Client: My target is a Cupin 2 conserved barrel domain-containing protein from Bacteroidota, possibly one domain of it: MKSTSDSVPAVRLVNSPDGTSNFEIGRIPTLKQMNTTAFWISTTTEEWEKEVHTAPRKQYVVTLKGKIRFKVSNGSTFLIEPGIILLAEDVEGEGHSWKIEEGEQWERLYIPMTDNADDFFIQDSE

My starting nanobody, numbered sequentially rather than by an antibody scheme, is: QVQLVETGGGLVQPGGSLRLSCTASGFLVKLNAFTWYRQAPGKQRELVAVIGTTGKYKNYTDSVRGRFTISRDNTKNMVYLQMNSLKPEDTAVYYCNVAGMDSWGQGTQVTVSS

This is the structural model for those sequences.
Amino acid sequence: MKSTSDSVPAVRLVNSPDGTSNFEIGRIPTLKQMNTTAFWISTTTEEWEKEVHTAPRKQYVVTLKGKIRFKVSNGSTFLIEPGIILLAEDVEGEGHSWKIEEGEQWERLYIPMTDNADDFFIQDSE
Amino acid sequence: QVQLVETGGGLVQPGGSLRLSCTASGFLVKLNAFTWYRQAPGKQRELVAVIGTTGKYKNYTDSVRGRFTISRDNTKNMVYLQMNSLKPEDTAVYYCNVAGMDSWGQGTQVTVSS
Repeated sequence: MKSTSDSVPAVRLVNSPDGTSNFEIGRIPTLKQMNTTAFWISTTTEEWEKEVHTAPRKQYVVTLKGKIRFKVSNGSTFLIEPGIILLAEDVEGEGHSWKIEEGEQWERLYIPMTDNADDFFIQDSE
Repeated sequence: QVQLVETGGGLVQPGGSLRLSCTASGFLVKLNAFTWYRQAPGKQRELVAVIGTTGKYKNYTDSVRGRFTISRDNTKNMVYLQMNSLKPEDTAVYYCNVAGMDSWGQGTQVTVSS
């Protein structure tokens, strides 16, 4: 996945209609205004995050440091690292898991989406 | 600012029941998962339960599974912890929290003793 002058690589965690979790590879356009209530930094893993879990809210997750492997319902995985935005939107269903693949911790921003917000995600055609 | 208000604690005999309630200001409750934690004197705060945004996803620490039920009512902006078959080991201050946030209220004391 590569950045361009008008978009940044992103992966979107979603629920399939059958309740499984899945992911979509795509991009987010630059220069779109996005509203949030508040955002914060995390560097730790809470106990509930250590098992399979759903996204605690619809949110953008921006990685500052670390390489994180995510796994969804069918066992498929993807990597999150600086330069790739995660949209965690699987707030229901079977959930996902993740682990730190490289580095000592995952430094990230959590940026909640507001109610019914457009996430501006554009799925790659292939 | 997130402010969390826990209510419903009290003194109860072993085998009894209590229902804790939680509200949070500064966020839309329906958009967020919530956790319950507890802390007994001299111990670290430990996870009790987590509930997803709609209430379908739930998980519990092993020591309370089958006895405690986390639930939510998004129309009332409330999160609950129903505690049944209480044991002396459940004695603690109970705290709710917006999942992933480090903002703790005063909590509500639960004491299980004969």

Where does it sit?

Consultant: It covers the target's W40, the stretch from E46 to R57, and E92 and D115. In the binder, CDR1 meets target P56, R57 and D115, CDR2 touches the loop from E51 to T54, and CDR3 reaches W40, W48 and R57. Framework residues lie against target E46 to W48. All structures and binding changes here are computed by a model, not measured.

Client: What does L31N/G100D do to the binder?

Consultant: It is predicted to bind more tightly and becomes the parent sequence. In CDR1, N31 hydrogen-bonds to target D115, where leucine only packed. In CDR3, glycine made little contact, whereas D100 packs on target W48 and Y110 and forms backbone hydrogen bonds with W40 and E46. These gains seem to outweigh placing an acid near target E46 and E49, though either mutation could be responsible.

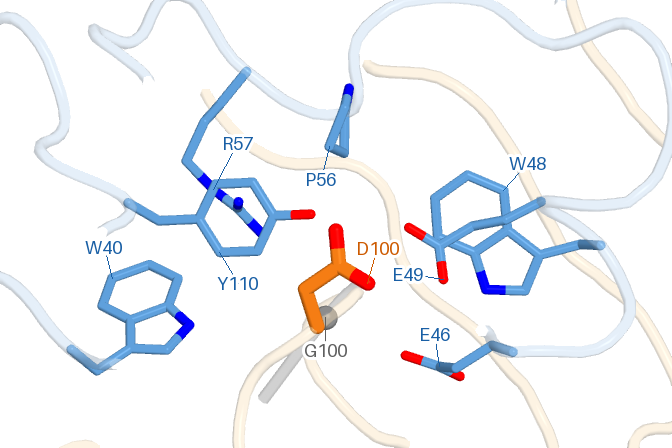
G100D is shown near target W40, E46, W48, E49 and Y110, with the old side chain gray, the new one orange and target residues blue. In every panel, a dashed line is a polar contact in that particular model; the text follows the consensus of the predictions, so the two can differ.

Client: What about G52S/Y57Q in CDR2?

Consultant: Predicted affinity falls sharply. Binder Y57 lies against target H53 and T54, and glutamine gives up that packing, while S52 adds little. The hydrogen bond from binder N59 to target E51 also disappears, suggesting that this edge of the interface loosens.

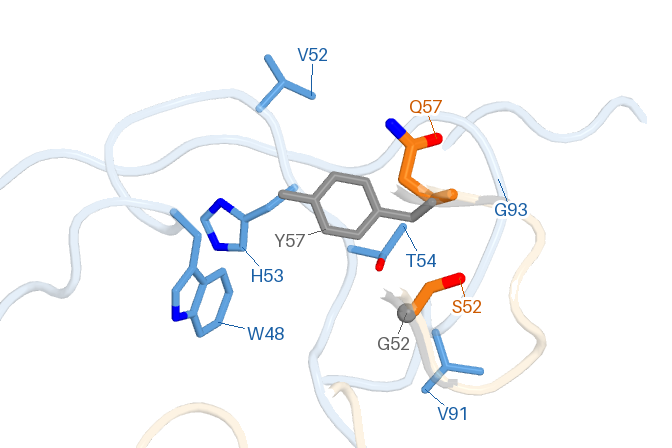
Y57Q and G52S are shown with target H53, T54, V91 and G93.

Client: And G52S/T53V?

Consultant: This candidate is predicted to bind much more weakly. Both CDR2 residues go from glancing contacts to real ones: S52 hydrogen-bonds to target E92, and V53 packs on target V91. However, binder Y57 leaves target H53, and the N59 bond to target E51 breaks. The local gains may come at the cost of shifting the loop.

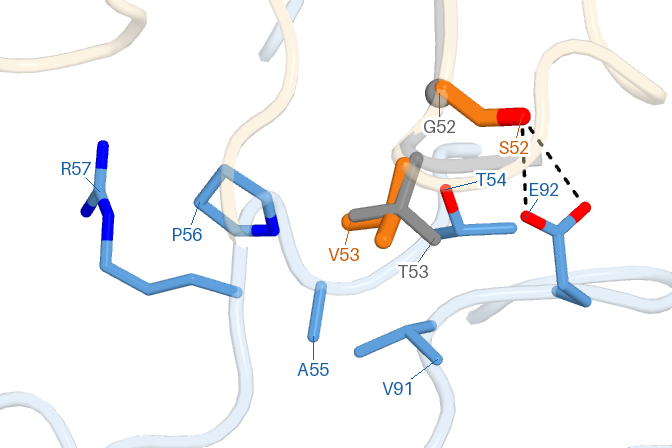
T53V and G52S are shown with target T54, P56, V91 and E92.

Client: How does A33Q/Y57S fare?

Consultant: It is expected to reduce affinity. In CDR1, Q33 keeps alanine's packing and backbone bond with target P56 and also reaches W48. Serine is too small to replace the tyrosine's packing on target H53 and T54, and binder N59 again loses its bond. Extra packing by binder F27, L28 and D100 apparently does not compensate.

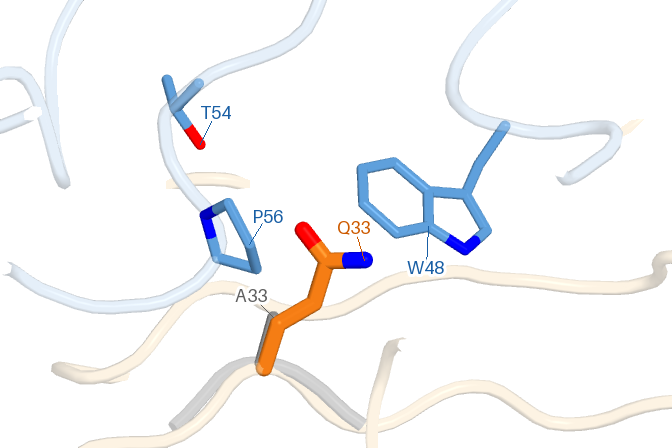
A33Q is shown with target W48, T54 and P56.

Client: What happens with Y57V/V98G?

Consultant: Predicted affinity drops steeply. V57 loses the tyrosine's contacts, and G98 in CDR3 gives up valine's faint touch on target R57. Binder A99 and D100 gain contacts, but N31, Y37 and N59 all lose hydrogen bonds, which suggests a disturbance across the interface.

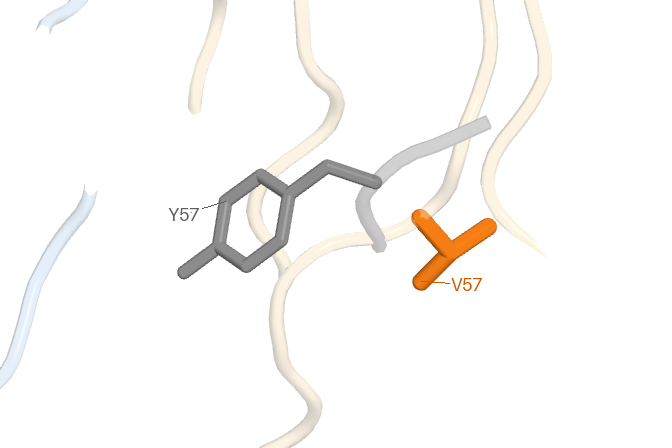
Y57V is shown with the old binder laid onto the new pose and no target residue close enough to draw.

Client: What about L28P/T53V?

Consultant: This pair is expected to enhance affinity, so it joins the parent sequence. V53 packs on target V91, a nonpolar partner that threonine only brushed, and binder D100 gains a salt bridge with target R57. Neither leucine nor proline at CDR1 position 28 makes steady contact here, though proline may stiffen the loop. Since T53V also appeared with G52S, suspicion for that earlier loss shifts toward the serine.

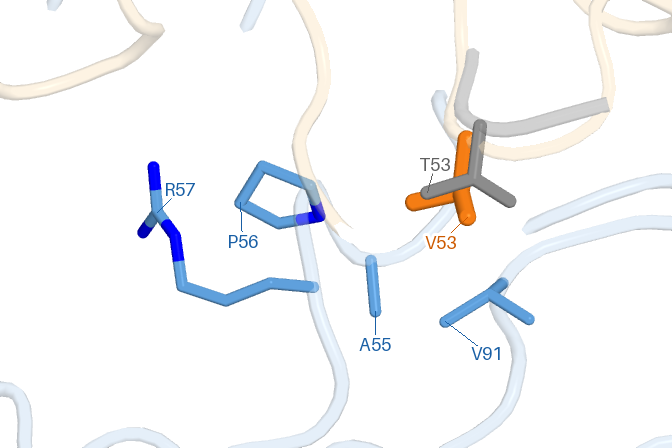
T53V is shown with target A55, P56, R57 and V91.

Client: And N32R/V50I?

Consultant: It is predicted to bind far more weakly. N32 in CDR1 hydrogen-bonds to target R57, and arginine loses that bond, plausibly because two positive charges make poor partners. I50 in CDR2 packs on target W48 as valine did. Binder Y57 gains a bond to the target backbone, but D100 and M101 lose contacts.

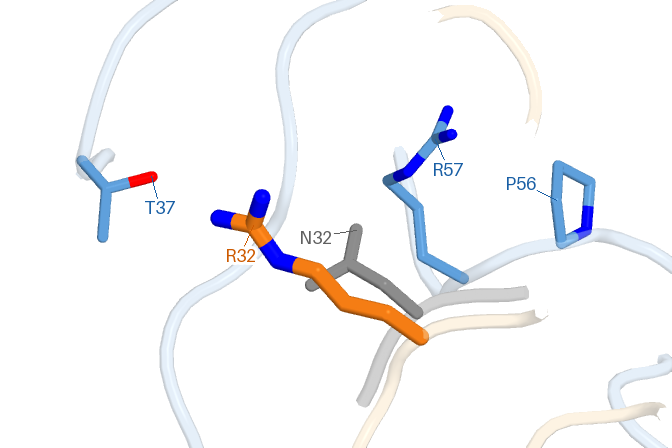
N32R is shown with target T37, P56 and R57.

Client: Does N32K/T35S behave differently?

Consultant: Predicted affinity again falls a long way, and the model cannot place this candidate reliably, so its contacts are unknown. Lysine replaces a hydrogen-bond partner of target R57 with a positive charge, which may be the trouble. T35 in CDR1 only grazed target E46 and W48, but serine could contribute too.

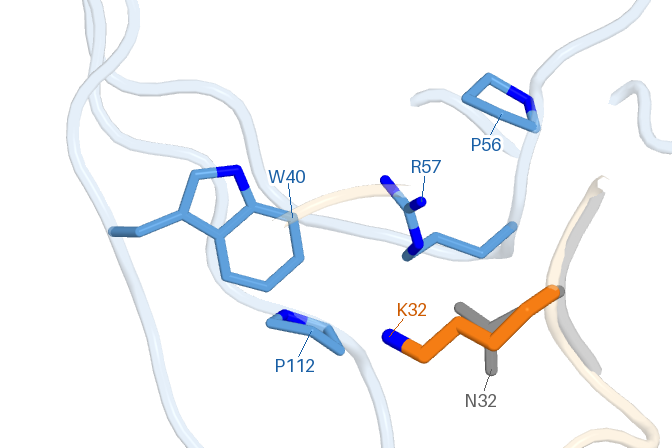
N32K is shown laid onto the earlier design's pose, with target W40, P56, R57 and P112.

Client: What does V50A/T54S do?

Consultant: It is expected to reduce affinity. Both CDR2 positions keep their partners, with A50 on target W48 and S54 on target E92. Smaller side chains may bury less surface, but the contacts do not explain the loss.

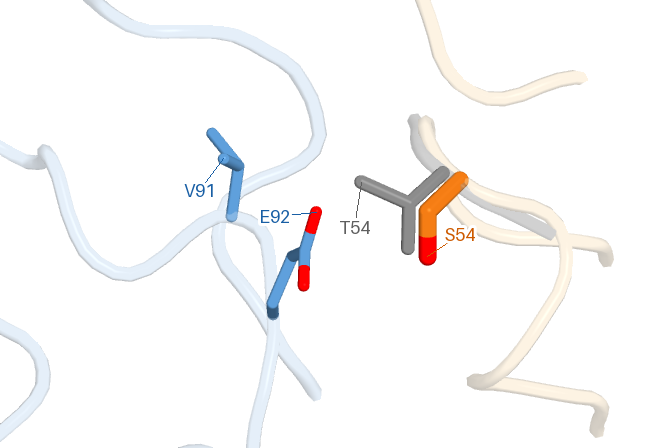
T54S is shown with target V91 and E92.

Client: And N31M/V50F?

Consultant: The binder is predicted to hold more weakly. M31 packs on target T114 and D115 but loses asparagine's hydrogen bond, a likely cost beside a carboxylate. F50 still meets target W48, and binder Y57 gains a bond to the backbone of target V52, yet the pair falls short.

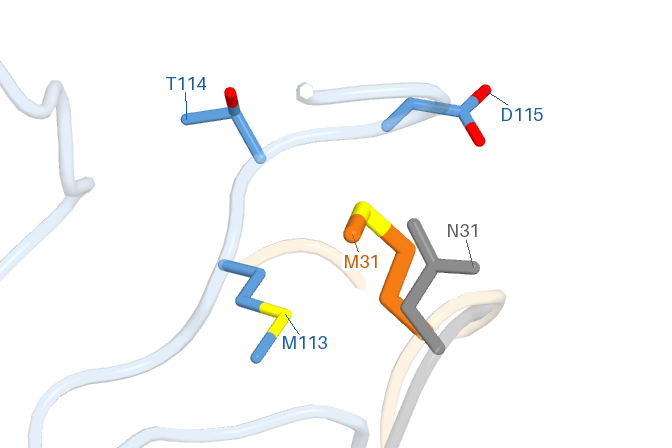
N31M is shown with target M113, T114 and D115.

Client: How about Y57R/D100Y?

Consultant: Predicted affinity falls heavily, despite many new contacts. Y100 keeps the backbone bonds, packs more widely and hydrogen-bonds to target E49 and Y110, but loses the salt bridge to target R57. Arginine at binder position 57 bonds to the backbone of target V52 and E94, yet leaves H53, and binder N59 loses target E51. More contacts need not mean a better fit.

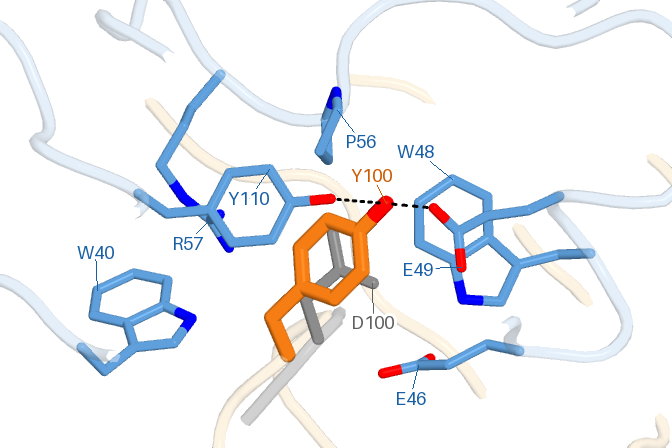
D100Y is shown with target W40, E46, W48, E49, R57 and Y110.

Client: What of A33E/Y57R?

Consultant: It is expected to reduce affinity greatly, and no trustworthy pose emerges. Glutamate brings bulk and charge where alanine sits against target P56, and the binder's tyrosine ring is gone too. Either could matter, but that is conjecture.

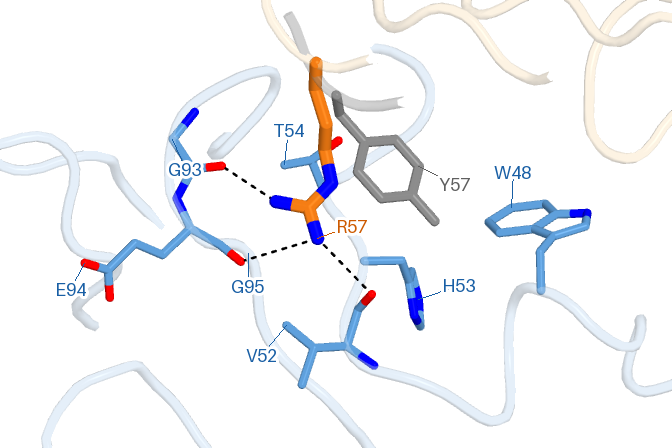
Y57R is shown with target V52, H53, T54 and E94.

Client: And T54N/D100F?

Consultant: This one is predicted to bind much more weakly. N54 packs on target E92 as threonine did. F100 packs broadly but loses the backbone bond to target E46 and the salt bridge to R57. Together with the tyrosine candidate, this hints that a large ring suits this charged pocket poorly, although neither mutation appears alone.

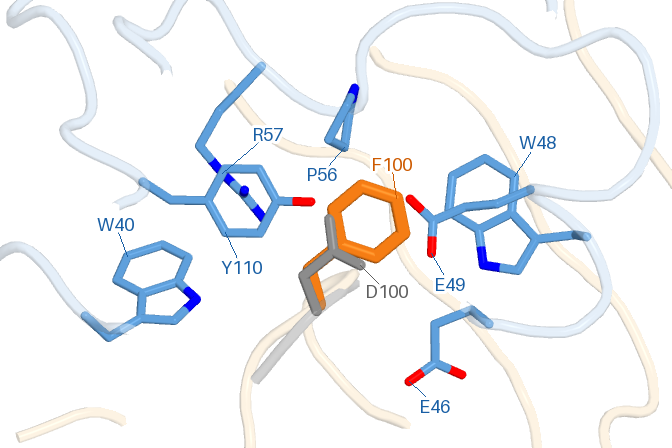
D100F is shown with target E46, W48, E49, P56, R57 and Y110.

Client: What happens with T35Y/M101Y?

Consultant: Predicted affinity falls markedly. Y35 packs on target W48, which threonine hardly reached, but binder V50 loses that same tryptophan, perhaps crowded out. In CDR3, Y101 loses methionine's contact with target W40. Despite gains elsewhere, binder Y37 also loses its bond to target E46, and Y57 leaves target H53.

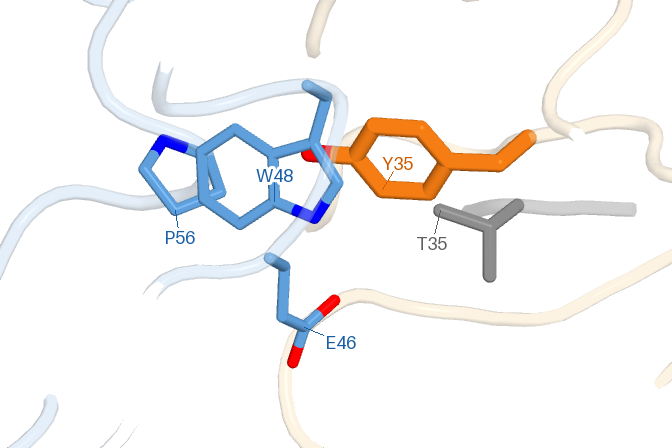
T35Y is shown with target E46, W48 and P56.

Client: How does K30Q/D100N fare?

Consultant: It is predicted to bind more tightly and becomes the parent sequence. N100 keeps the backbone bonds and adds hydrogen bonds to target E46 and E49, where aspartate faced like charges. Binder F27 also gains packing on target W40. The likely relief of repulsion seems to outweigh losing position 100's contacts with target W48 and R57, and K30's salt bridge to target D115. Q30 in CDR1 makes no steady contact, so its share is unclear.

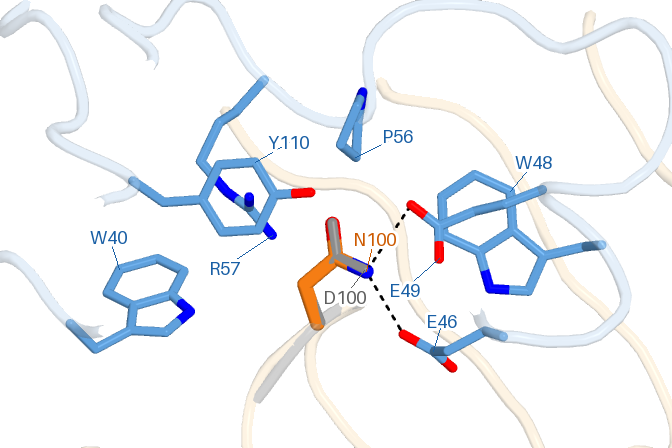
D100N is shown with target W40, E46, E49, R57 and Y110.

Client: And G52S/Y57R?

Consultant: Predicted affinity falls. Binder S52 and T54 gain hydrogen bonds to target E92, and the arginine bonds to the backbone of target V52 and E94. These polar contacts apparently cannot replace tyrosine's packing on target H53 and T54, though losing glycine may also matter.

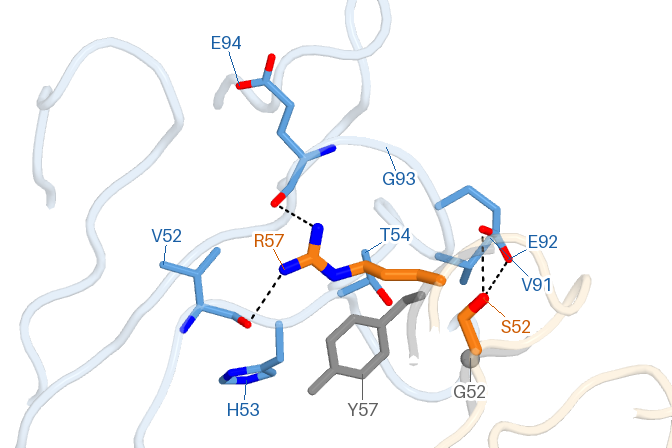
Y57R and G52S are shown with target V52, H53, T54, E92 and E94.

Client: What about V50L/Y57M?

Consultant: It is expected to reduce affinity. L50 keeps the packing on target W48, and M57 keeps that on target H53 and T54. Binder N100 gains contact with target W48, but N59 loses its bond to E51. A flexible chain may support this edge less well than a flat ring.

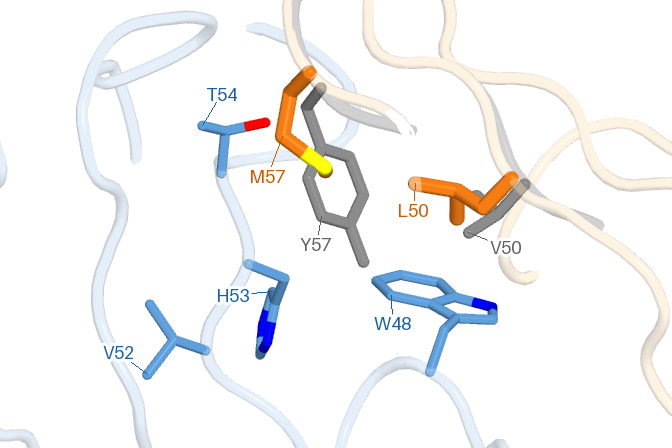
Y57M and V50L are shown with target W48, V52, H53 and T54.

Client: Which design comes out best overall?

Consultant: It carries L28P/K30Q/L31N/T53V/G100N, has a confidently modelled interface, and is predicted to bind far more tightly than the start: QVQLVETGGGLVQPGGSLRLSCTASGFPVQNNAFTWYRQAPGKQRELVAVIGVTGKYKNYTDSVRGRFTISRDNTKNMVYLQMNSLKPEDTAVYYCNVANMDSWGQGTQVTVSS

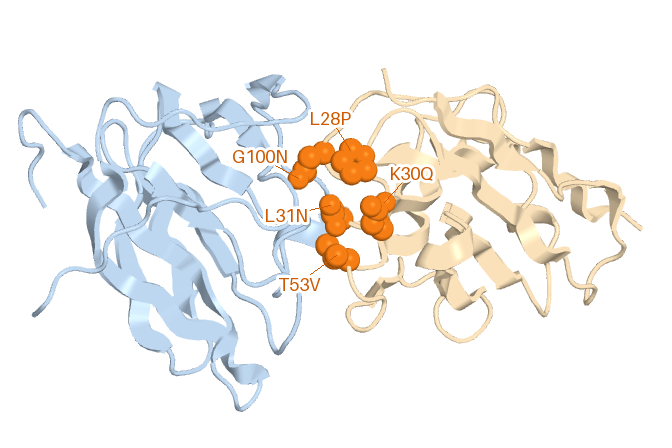
The final complex shows the target pale blue, the binder pale orange and side chains that differ from the start as orange spheres.

Client: So what does this target want from a binder?

Consultant: The predictions favor neutral hydrogen-bonding side chains at its charged spots: binder N100 beside target E46 and E49, N31 at D115, and N32 at R57. Binder Y37 and N59 add bonds to target E46 and E51, while A33 and A99 make backbone bonds with target P56 and R57.

For packing, they favor binder L47, V50 and A99 around target W48, F27 and M101 on W40, V53 on V91, and Y57 on H53 and T54. Binder P28 rests on target T37 in the final model.

They disfavor replacing binder Y57 or V50, serine at 52, a positive charge at 32, and large rings at 35, 100 or 101. Because mutations come in pairs, each preference is an inference. Across the candidates, the predictions favor adding contacts while preserving the existing ones along the target's E51 to T54 loop.